# Reshaping a nanobody against the toxin RelE

The starting design was a 118-residue nanobody that set all three of its binding loops, the CDRs, against a largely helical face of the addiction module toxin RelE from Betaproteobacteria. All structures and outcomes here were computed, and none was measured in an experiment.

Target sequence: MPKRTAPSKAASTAAPPVAEARVFKTAWFARAARKRGITDPELCKAMKEVMEGKADPLGGGVWKKRLNDNMDRSIIAAKGEKNWIFMFLFMKKDRENIDKAEETHFKKLAGSYALLTPAAITALLKSSDFVEICHEEC

Starting nanobody: EVQLVESGGGLVQPGGSLRLSCTASGMTSGFEDMGWYRQAPGNQRELAATIDDDGDTTYADSVKGRFTISRDKNTVYLQMNSLKPEDTAVYYCHLRLDSPVDGVQDYWGQGTQVTVSS

Folding the sequences together gives this model.
Amino acid sequence: MPKRTAPSKAASTAAPPVAEARVFKTAWFARAARKRGITDPELCKAMKEVMEGKADPLGGGVWKKRLNDNMDRSIIAAKGEKNWIFMFLFMKKDRENIDKAEETHFKKLAGSYALLTPAAITALLKSSDFVEICHEEC
Amino acid sequence: EVQLVESGGGLVQPGGSLRLSCTASGMTSGFEDMGWYRQAPGNQRELAATIDDDGDTTYADSVKGRFTISRDKNTVYLQMNSLKPEDTAVYYCHLRLDSPVDGVQDYWGQGTQVTVSS
Repeated sequence: MPKRTAPSKAASTAAPPVAEARVFKTAWFARAARKRGITDPELCKAMKEVMEGKADPLGGGVWKKRLNDNMDRSIIAAKGEKNWIFMFLFMKKDRENIDKAEETHFKKLAGSYALLTPAAITALLKSSDFVEICHEEC
Repeated sequence: EVQLVESGGGLVQPGGSLRLSCTASGMTSGFEDMGWYRQAPGNQRELAATIDDDGDTTYADSVKGRFTISRDKNTVYLQMNSLKPEDTAVYYCHLRLDSPVDGVQDYWGQGTQVTVSS
């Protein structure tokens, strides 16, 4: 009996394609990372781990990740639906953690980033306010 | 709430020296790039010297070898040696605060007069 009701890949069970994650640095973060010699490959490895939940959620789409190699450095990142943005970097020698006021500010900033349209992202890239990294396919 | 307090200007003879200072306060977290600009009568404000958050310096060609910018925490200094009449200007302290949250903000001091004359 020919089977004509079976779902095809595209017609019957096609979920929208899984959105590919895009990873960005803010201009501020890029300056901070360059100053500390933290490379894009290291950042991409760290962000992959954040995407896997191997980081500390602070709420509001904000994540804290200690960098694996020496644990002396921490990054603060924002999660959007498709976009992950490195926002802040600090060294253990300078402070143990962000304070509550900073946490509140980063949550507000992360909320703004979650609303970015593709056109807004393009403008941020043109102005160099964002730098896109991790150009691998996900 | 950011304040820049300048001092050290005055009247000096050609060939003399002055040391300007500027103390910054009220900054939020961020990179603190500082500098000195100057404005002679009838001219536009022009860069004299900068010192970034890492301590890297730049100088206008007209002052290289005679002026030295330095910083101790929140105070920036401009050592001005071998002064010429052409150095007569109002000197302005500048802070560029590069904040991870608020972006780049520029702050200026009130200006201090430097007059090089006999």

Residues are numbered sequentially along each chain, not by an antibody scheme. In CDR1, Phe31 rested against RelE's Trp28, Arg31 and Ala32. In CDR3, Pro100 and Val101 together covered the target's Trp28, Phe88, His105 and Phe106. Four binder aspartates formed salt bridges: Asp33 and Asp98 with RelE's Arg31, and Asp53 and Asp54 with its Lys35.

Each variant was built from, and compared with, the best design so far, called the working design.

## Isoleucine in place of Ser29

Ser29, in CDR1, only grazed RelE's Arg95 and Glu102. Isoleucine in its place was predicted to improve binding and was carried forward. The new side chain lay against the target's Phe88, Glu102 and Phe106, probably burying aromatic surface that the small, polar serine had left uncovered.

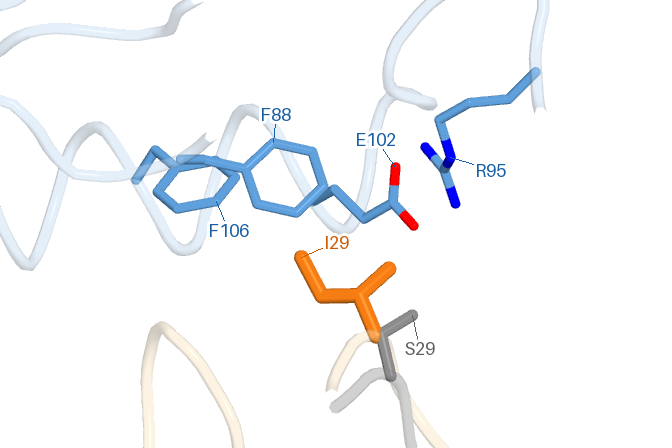
Isoleucine (orange) in place of binder Ser29 (gray), with RelE's Phe88, Arg95, Glu102 and Phe106 in blue. These views use one predicted model apiece and draw its polar contacts as dashes; a bond that most other predictions lack is treated as absent in the text.

## Glutamine in place of Asp33

CDR1's Asp33 paired with RelE's Arg31. With glutamine there, predicted binding was reduced, so the aspartate stayed. The neutral amide found no lasting partner, and the binder's Asp53 and Asp54 each lost a contact with target Lys35, suggesting that the disturbance spread beyond one salt bridge.

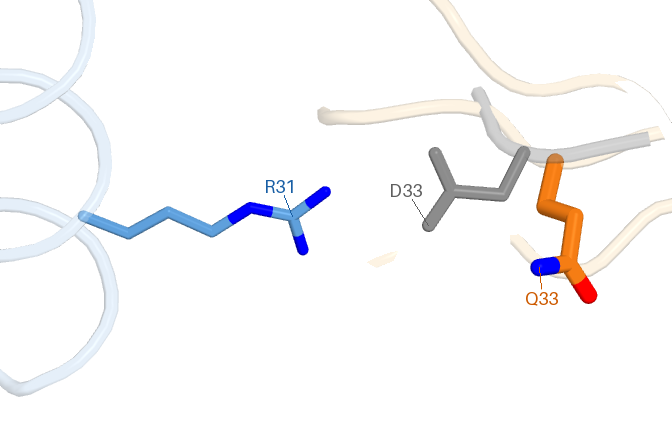
Glutamine in place of Asp33, with RelE's Arg31.

## Isoleucine in place of Asp53

Asp53, in CDR2, formed a salt bridge with RelE's Lys35. Isoleucine was predicted to impair binding severely and was dropped. The variant could not be placed reliably on the target, but a hydrocarbon side chain would be a poor partner for a charged lysine.

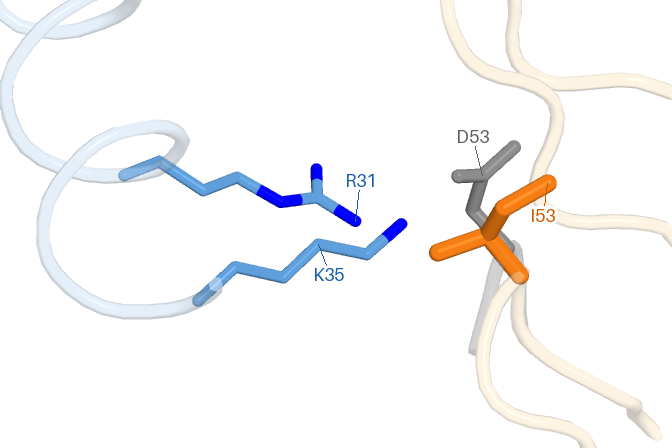
Isoleucine in place of Asp53, overlaid on the earlier pose with RelE's Arg31 and Lys35.

## Isoleucine in place of Val101, lysine in place of Val104

In CDR3, Val101 touched RelE's His105 and Phe106, while Val104 had no consistent contact. Predicted binding was improved, and both substitutions joined the working design. Ile101 met the same two rings, and Lys104 remained unengaged. Isoleucine's extra carbon may have filled the space better, though neither change was tested alone.

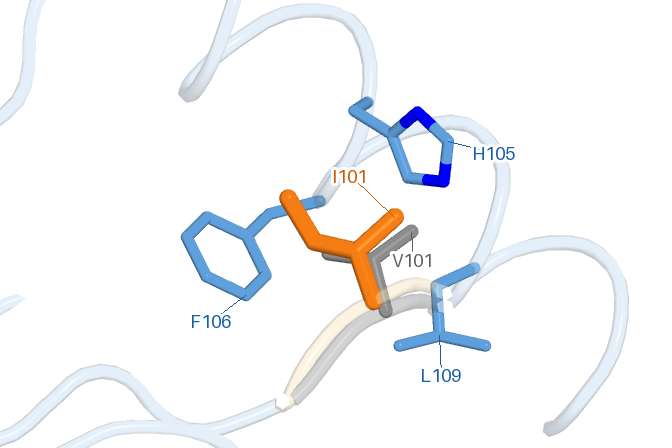
Isoleucine in place of Val101, with RelE's His105, Phe106 and Leu109.

## Asparagine in place of Gly30, tryptophan in place of Phe31

The binder's Gly30 brushed RelE's Trp28, and its Phe31 sat against target Trp28, Arg31 and Ala32. Predicted binding fell sharply, and the pair was discarded. No dependable pose emerged. Enlarging two adjacent residues may have crowded CDR1, or the loop may have needed glycine's flexibility.

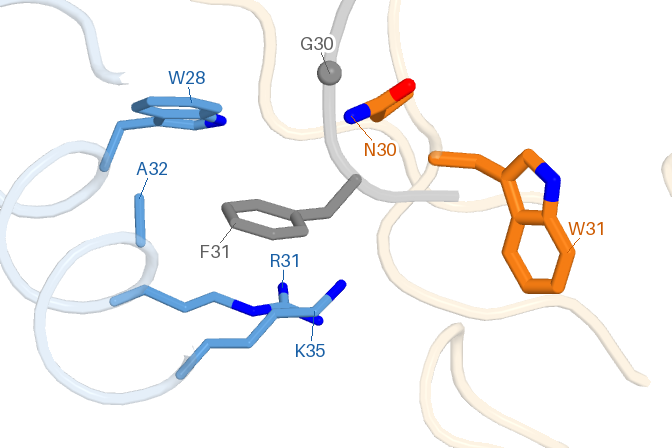
Asparagine and tryptophan in place of Gly30 and Phe31, overlaid on the earlier pose with RelE's Trp28, Arg31 and Ala32.

## Aspartate in place of Phe31, methionine in place of Asp98

Both binder residues engaged RelE's Trp28 and Arg31, with Asp98 supplying a backbone hydrogen bond to the first and a salt bridge to the second. The substitutions were predicted to impair binding greatly and were not kept.

Asp31 hydrogen-bonded to target Trp28, and Met98 lay along target Ala27, Trp28 and Arg31. The binder's Asp53 and Lys104 gained contacts, but its Ile29 lost its packing. The new interactions apparently could not make up for the old.

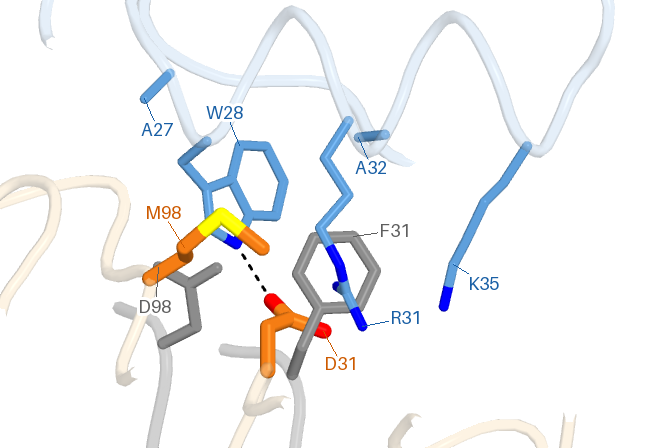
Aspartate and methionine in place of Phe31 and Asp98, with RelE's Ala27, Trp28, Arg31 and Ala32.

## Isoleucine in place of Phe31

Here the binder's ring against RelE's Trp28, Arg31 and Ala32 was exchanged on its own. Predicted binding was greatly reduced, and phenylalanine stayed. The variant's placement was uncertain, but hydrophobicity alone seemed insufficient: a short, branched chain cannot offer a ring's broad, flat face.

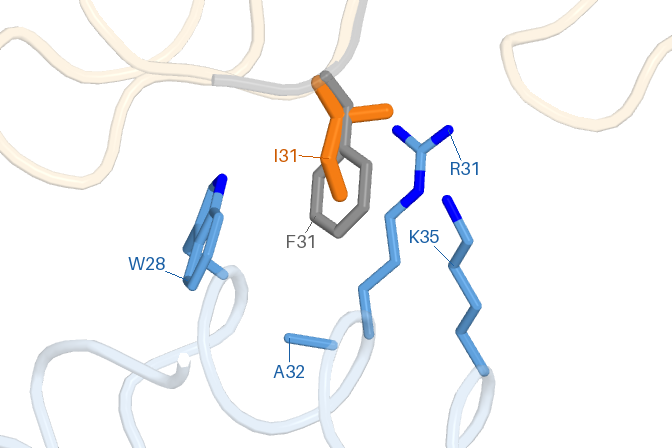
Isoleucine in place of Phe31, overlaid on the earlier pose with RelE's Trp28, Arg31 and Ala32.

## Serine in place of Asp53, alanine in place of Ile101

The binder's Asp53 paired with target Lys35, and its Ile101 leaned on target His105 and Phe106. This variant was predicted to impair binding strongly and was set aside. It had no trustworthy pose. Losing the charge, the nonpolar bulk or both could have been responsible.

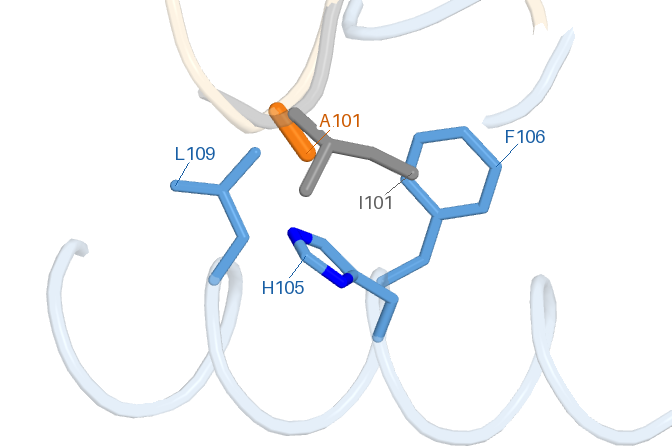
Alanine in place of Ile101, with RelE's His105, Phe106 and Leu109.

## Serine in place of Ile29, asparagine in place of Gln105

CDR1's Ile29 covered RelE's Phe88, Glu102 and Phe106, whereas CDR3's Gln105 had no regular partner. Predicted binding dropped steeply, and neither substitution was retained. Ser29 merely skimmed target Arg95 and Glu102, and Asn105 made no stable contact. Given isoleucine's earlier benefit, its removal was the likelier cause.

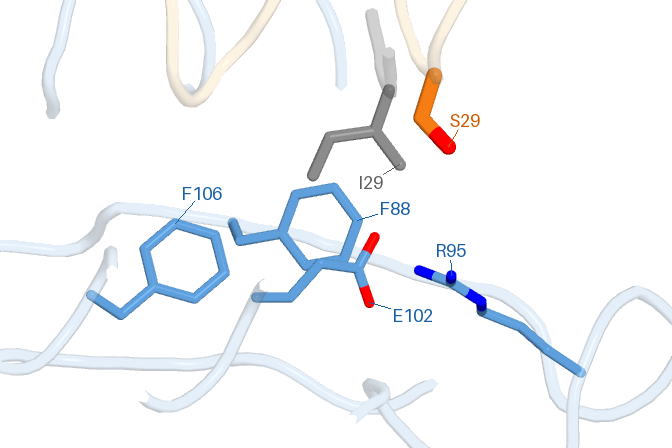
Serine in place of Ile29, with RelE's Phe88, Arg95, Glu102 and Phe106.

## Glutamine in place of Asp54

CDR2's Asp54 lay against RelE's Lys35 and formed a salt bridge with it. Glutamine was predicted to impair binding, so Asp54 remained. The amide still touched the lysine but could not pair with its charge, a loss seemingly not offset by a new bridge from binder Asp53 to target Arg31.

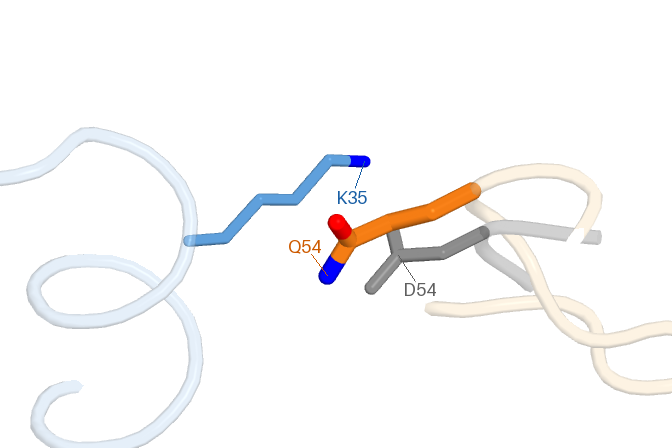
Glutamine in place of Asp54, with RelE's Lys35.

## Isoleucine in place of Thr28, leucine in place of Ile101

Thr28, in CDR1, had no persistent contact, while CDR3's Ile101 met RelE's His105 and Phe106. Predicted binding was improved, and this variant became the working design.

Ile28 lightly touched target Arg95, and Leu101 kept its predecessor's partners. The binder's unchanged Met27 now settled against RelE's Ala101, Glu102 and His105. Meanwhile, binder Asp33 lost its bridge to target Arg31, and binder Asp54 lost its packing, though not its bridge, with target Lys35. The added helix coverage may have outweighed those losses, but neither substitution could be credited alone.

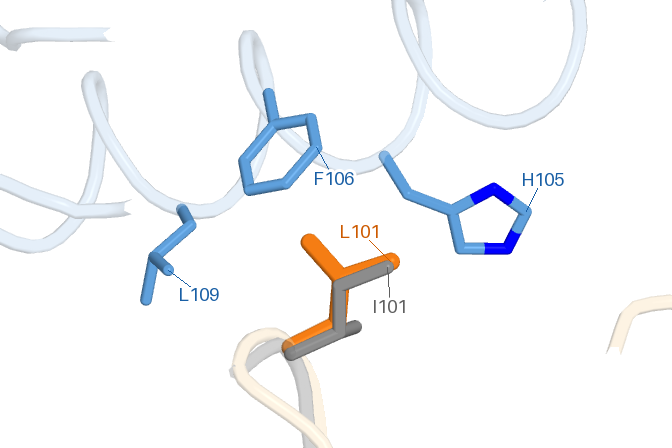
Leucine in place of Ile101, with RelE's His105, Phe106 and Leu109.

## Isoleucine in place of Phe31, tyrosine in place of Asp98

The binder's Phe31 and Asp98 still held RelE's Trp28 and Arg31. Replacing both was predicted to impair binding severely, and the working design stood. No reliable arrangement was found. Isoleucine had already been costly at position 31, and tyrosine also removed a charge that complemented the target's arginine.

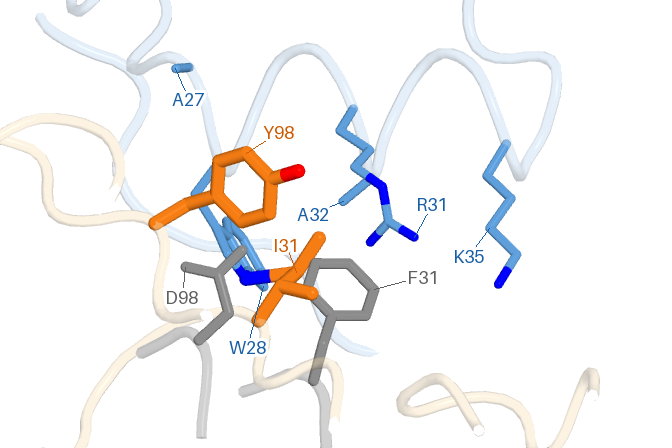
Isoleucine and tyrosine in place of Phe31 and Asp98, with RelE's Trp28, Arg31 and Ala32.

## Serine in place of Ile29

The binder's Ile29, seated on RelE's Phe88, Glu102 and Phe106, was now changed alone. Predicted binding was greatly reduced, so isoleucine was retained. Serine made no lasting contact, and binder Met27 came away from the target helix, although Asp33 regained its bridge to RelE's Arg31. Ile29 probably helped anchor the neighboring stretch of CDR1.

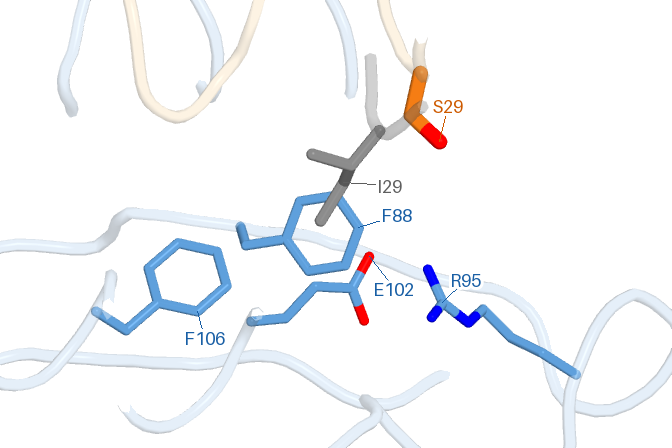
Serine in place of Ile29, with RelE's Phe88, Glu102 and Phe106.

## Phenylalanine in place of Ile29, glutamate in place of Phe31

These CDR1 residues covered the patches around RelE's Phe88 and Trp28, respectively. The pair was predicted to impair binding heavily and was abandoned. Without a credible pose, the cause stayed open: phenylalanine may have been too bulky at 29, and glutamate put a charge where a ring had packed.

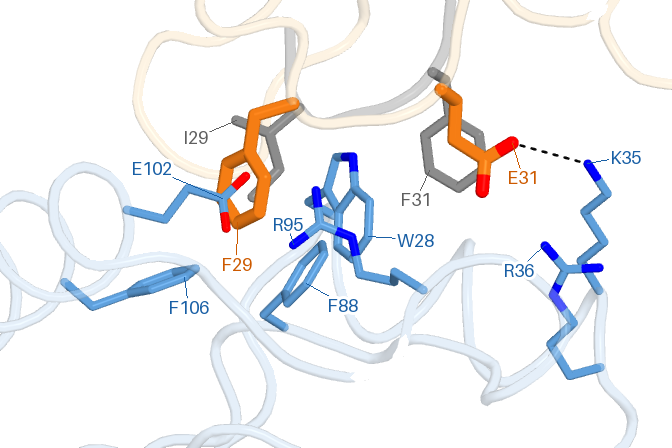
Phenylalanine and glutamate in place of Ile29 and Phe31, with RelE's Trp28, Lys35, Phe88 and Phe106.

## Tryptophan in place of Phe31

This substitution enlarged the binder's ring facing RelE's Trp28, Arg31 and Ala32. Predicted binding was sharply reduced, and Phe31 was kept. Tryptophan reached the same three residues, but binder Asp53 lost its bridge to target Lys35. The larger ring may have nudged that pair apart, though the contacts explained so large a drop only partly.

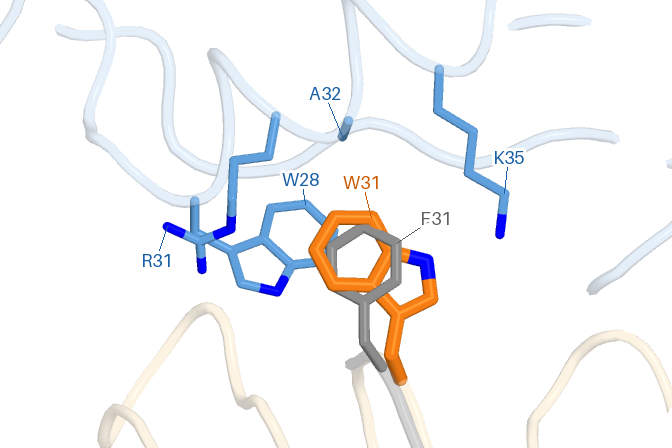
Tryptophan in place of Phe31, with RelE's Trp28, Arg31, Ala32 and Lys35.

## Aspartate in place of Phe31, leucine in place of Pro100

Both binder residues touched RelE's Trp28, and Pro100 also met target Phe88 and Phe106. Predicted binding fell far below that of the working design, which stayed as it was. The complex could not be modelled with confidence. Beyond the missing ring, losing proline's rigidity may have loosened CDR3.

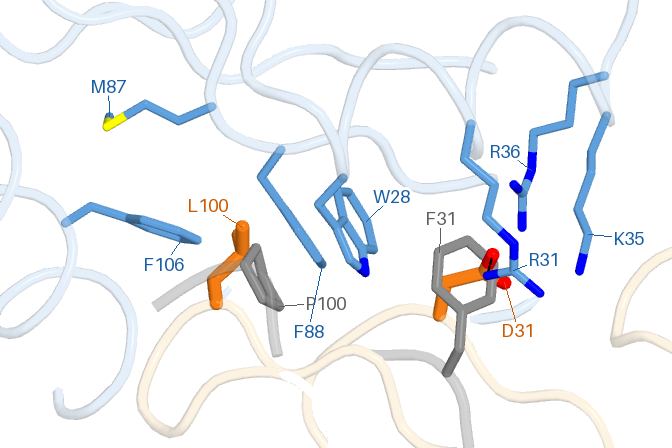
Aspartate and leucine in place of Phe31 and Pro100, with RelE's Trp28, Arg31, Phe88 and Phe106.

## Arginine in place of Ile29, tyrosine in place of Gly30

In CDR1, Ile29 lay on RelE's Phe88, Glu102 and Phe106, and Gly30 just reached target Trp28. The substitutions were predicted to impair binding greatly and were rejected.

The nanobody shifted. Arg29 touched target Glu102 and bridged to target Asp99, while Tyr30 met target Phe88 and hydrogen-bonded to Glu102. The CDR2 aspartates gained bridges to RelE's Arg36. However, binder Arg29 and Lys104 approached target Arg95 and Arg31, respectively, and binder Met27 lost its contacts. Repulsion and lost packing plausibly outweighed the gains.

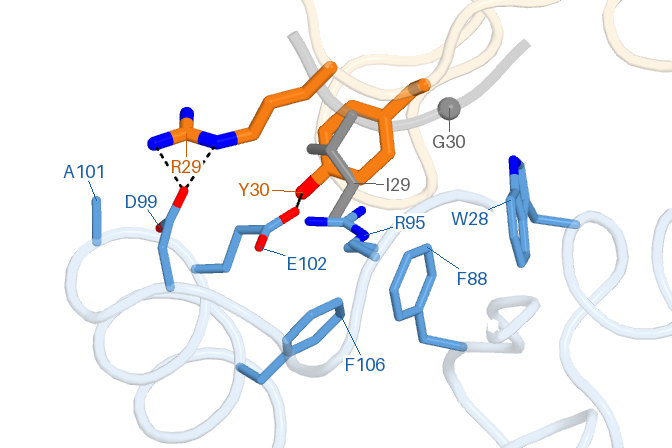
Arginine and tyrosine in place of Ile29 and Gly30, with RelE's Phe88, Arg95, Asp99 and Glu102.

## Arginine in place of Ser99

CDR3's Ser99 made only glancing contact with RelE's Trp28. With arginine, predicted binding was strongly reduced, and serine stayed. No pose was certain enough to show why, but a long, positive side chain may have fitted poorly between the binder's closely engaged Asp98 and Pro100.

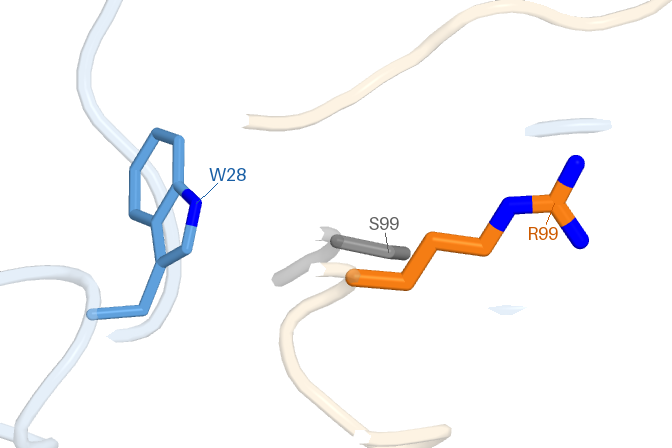
Arginine in place of Ser99, overlaid on the earlier pose with RelE's Trp28.

## The final design

The best design carried isoleucine in place of both Thr28 and Ser29, leucine in place of Val101 and lysine in place of Val104. Its predicted binding was greatly improved over the start, and its interface was modelled with confidence.

Final nanobody: EVQLVESGGGLVQPGGSLRLSCTASGMIIGFEDMGWYRQAPGNQRELAATIDDDGDTTYADSVKGRFTISRDKNTVYLQMNSLKPEDTAVYYCHLRLDSPLDGKQDYWGQGTQVTVSS

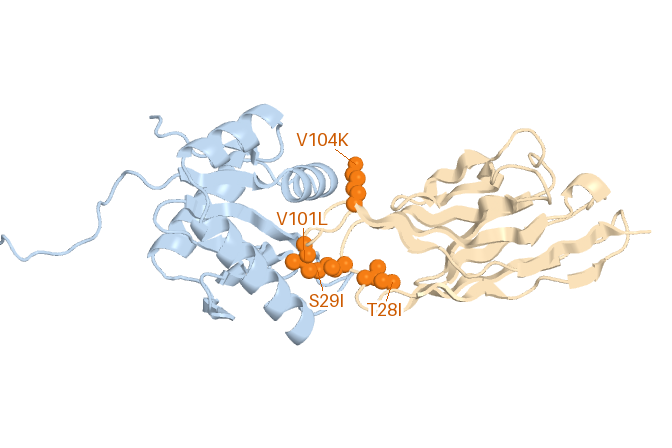
The final complex, with RelE in pale blue, the nanobody in pale orange and the changed side chains as orange spheres.

## What RelE wants from a binder

The predictions favored closely fitted nonpolar side chains over RelE's aromatic surface. The clearest cases were binder Ile29, against target Phe88 and Phe106, and binder Phe31, against target Trp28, Arg31 and Ala32. The binder's Met27, Pro100 and Leu101 completed this cover, though their separate contributions were not isolated.

Beside that surface, the predictions favored acidic partners for RelE's basic helix: binder Asp53 and Asp54 for target Lys35, and probably binder Asp98 for target Arg31. Aspartate also beat glutamine at binder position 33, although its bridge was absent from the final design.

The changes to avoid, by these predictions, were neutralizing those acids, shrinking Ile29 to serine, putting arginine at binder position 99 and replacing Phe31, even with isoleucine or tryptophan. Variants that gained polar contacts while giving up Ile29's packing still fared much worse.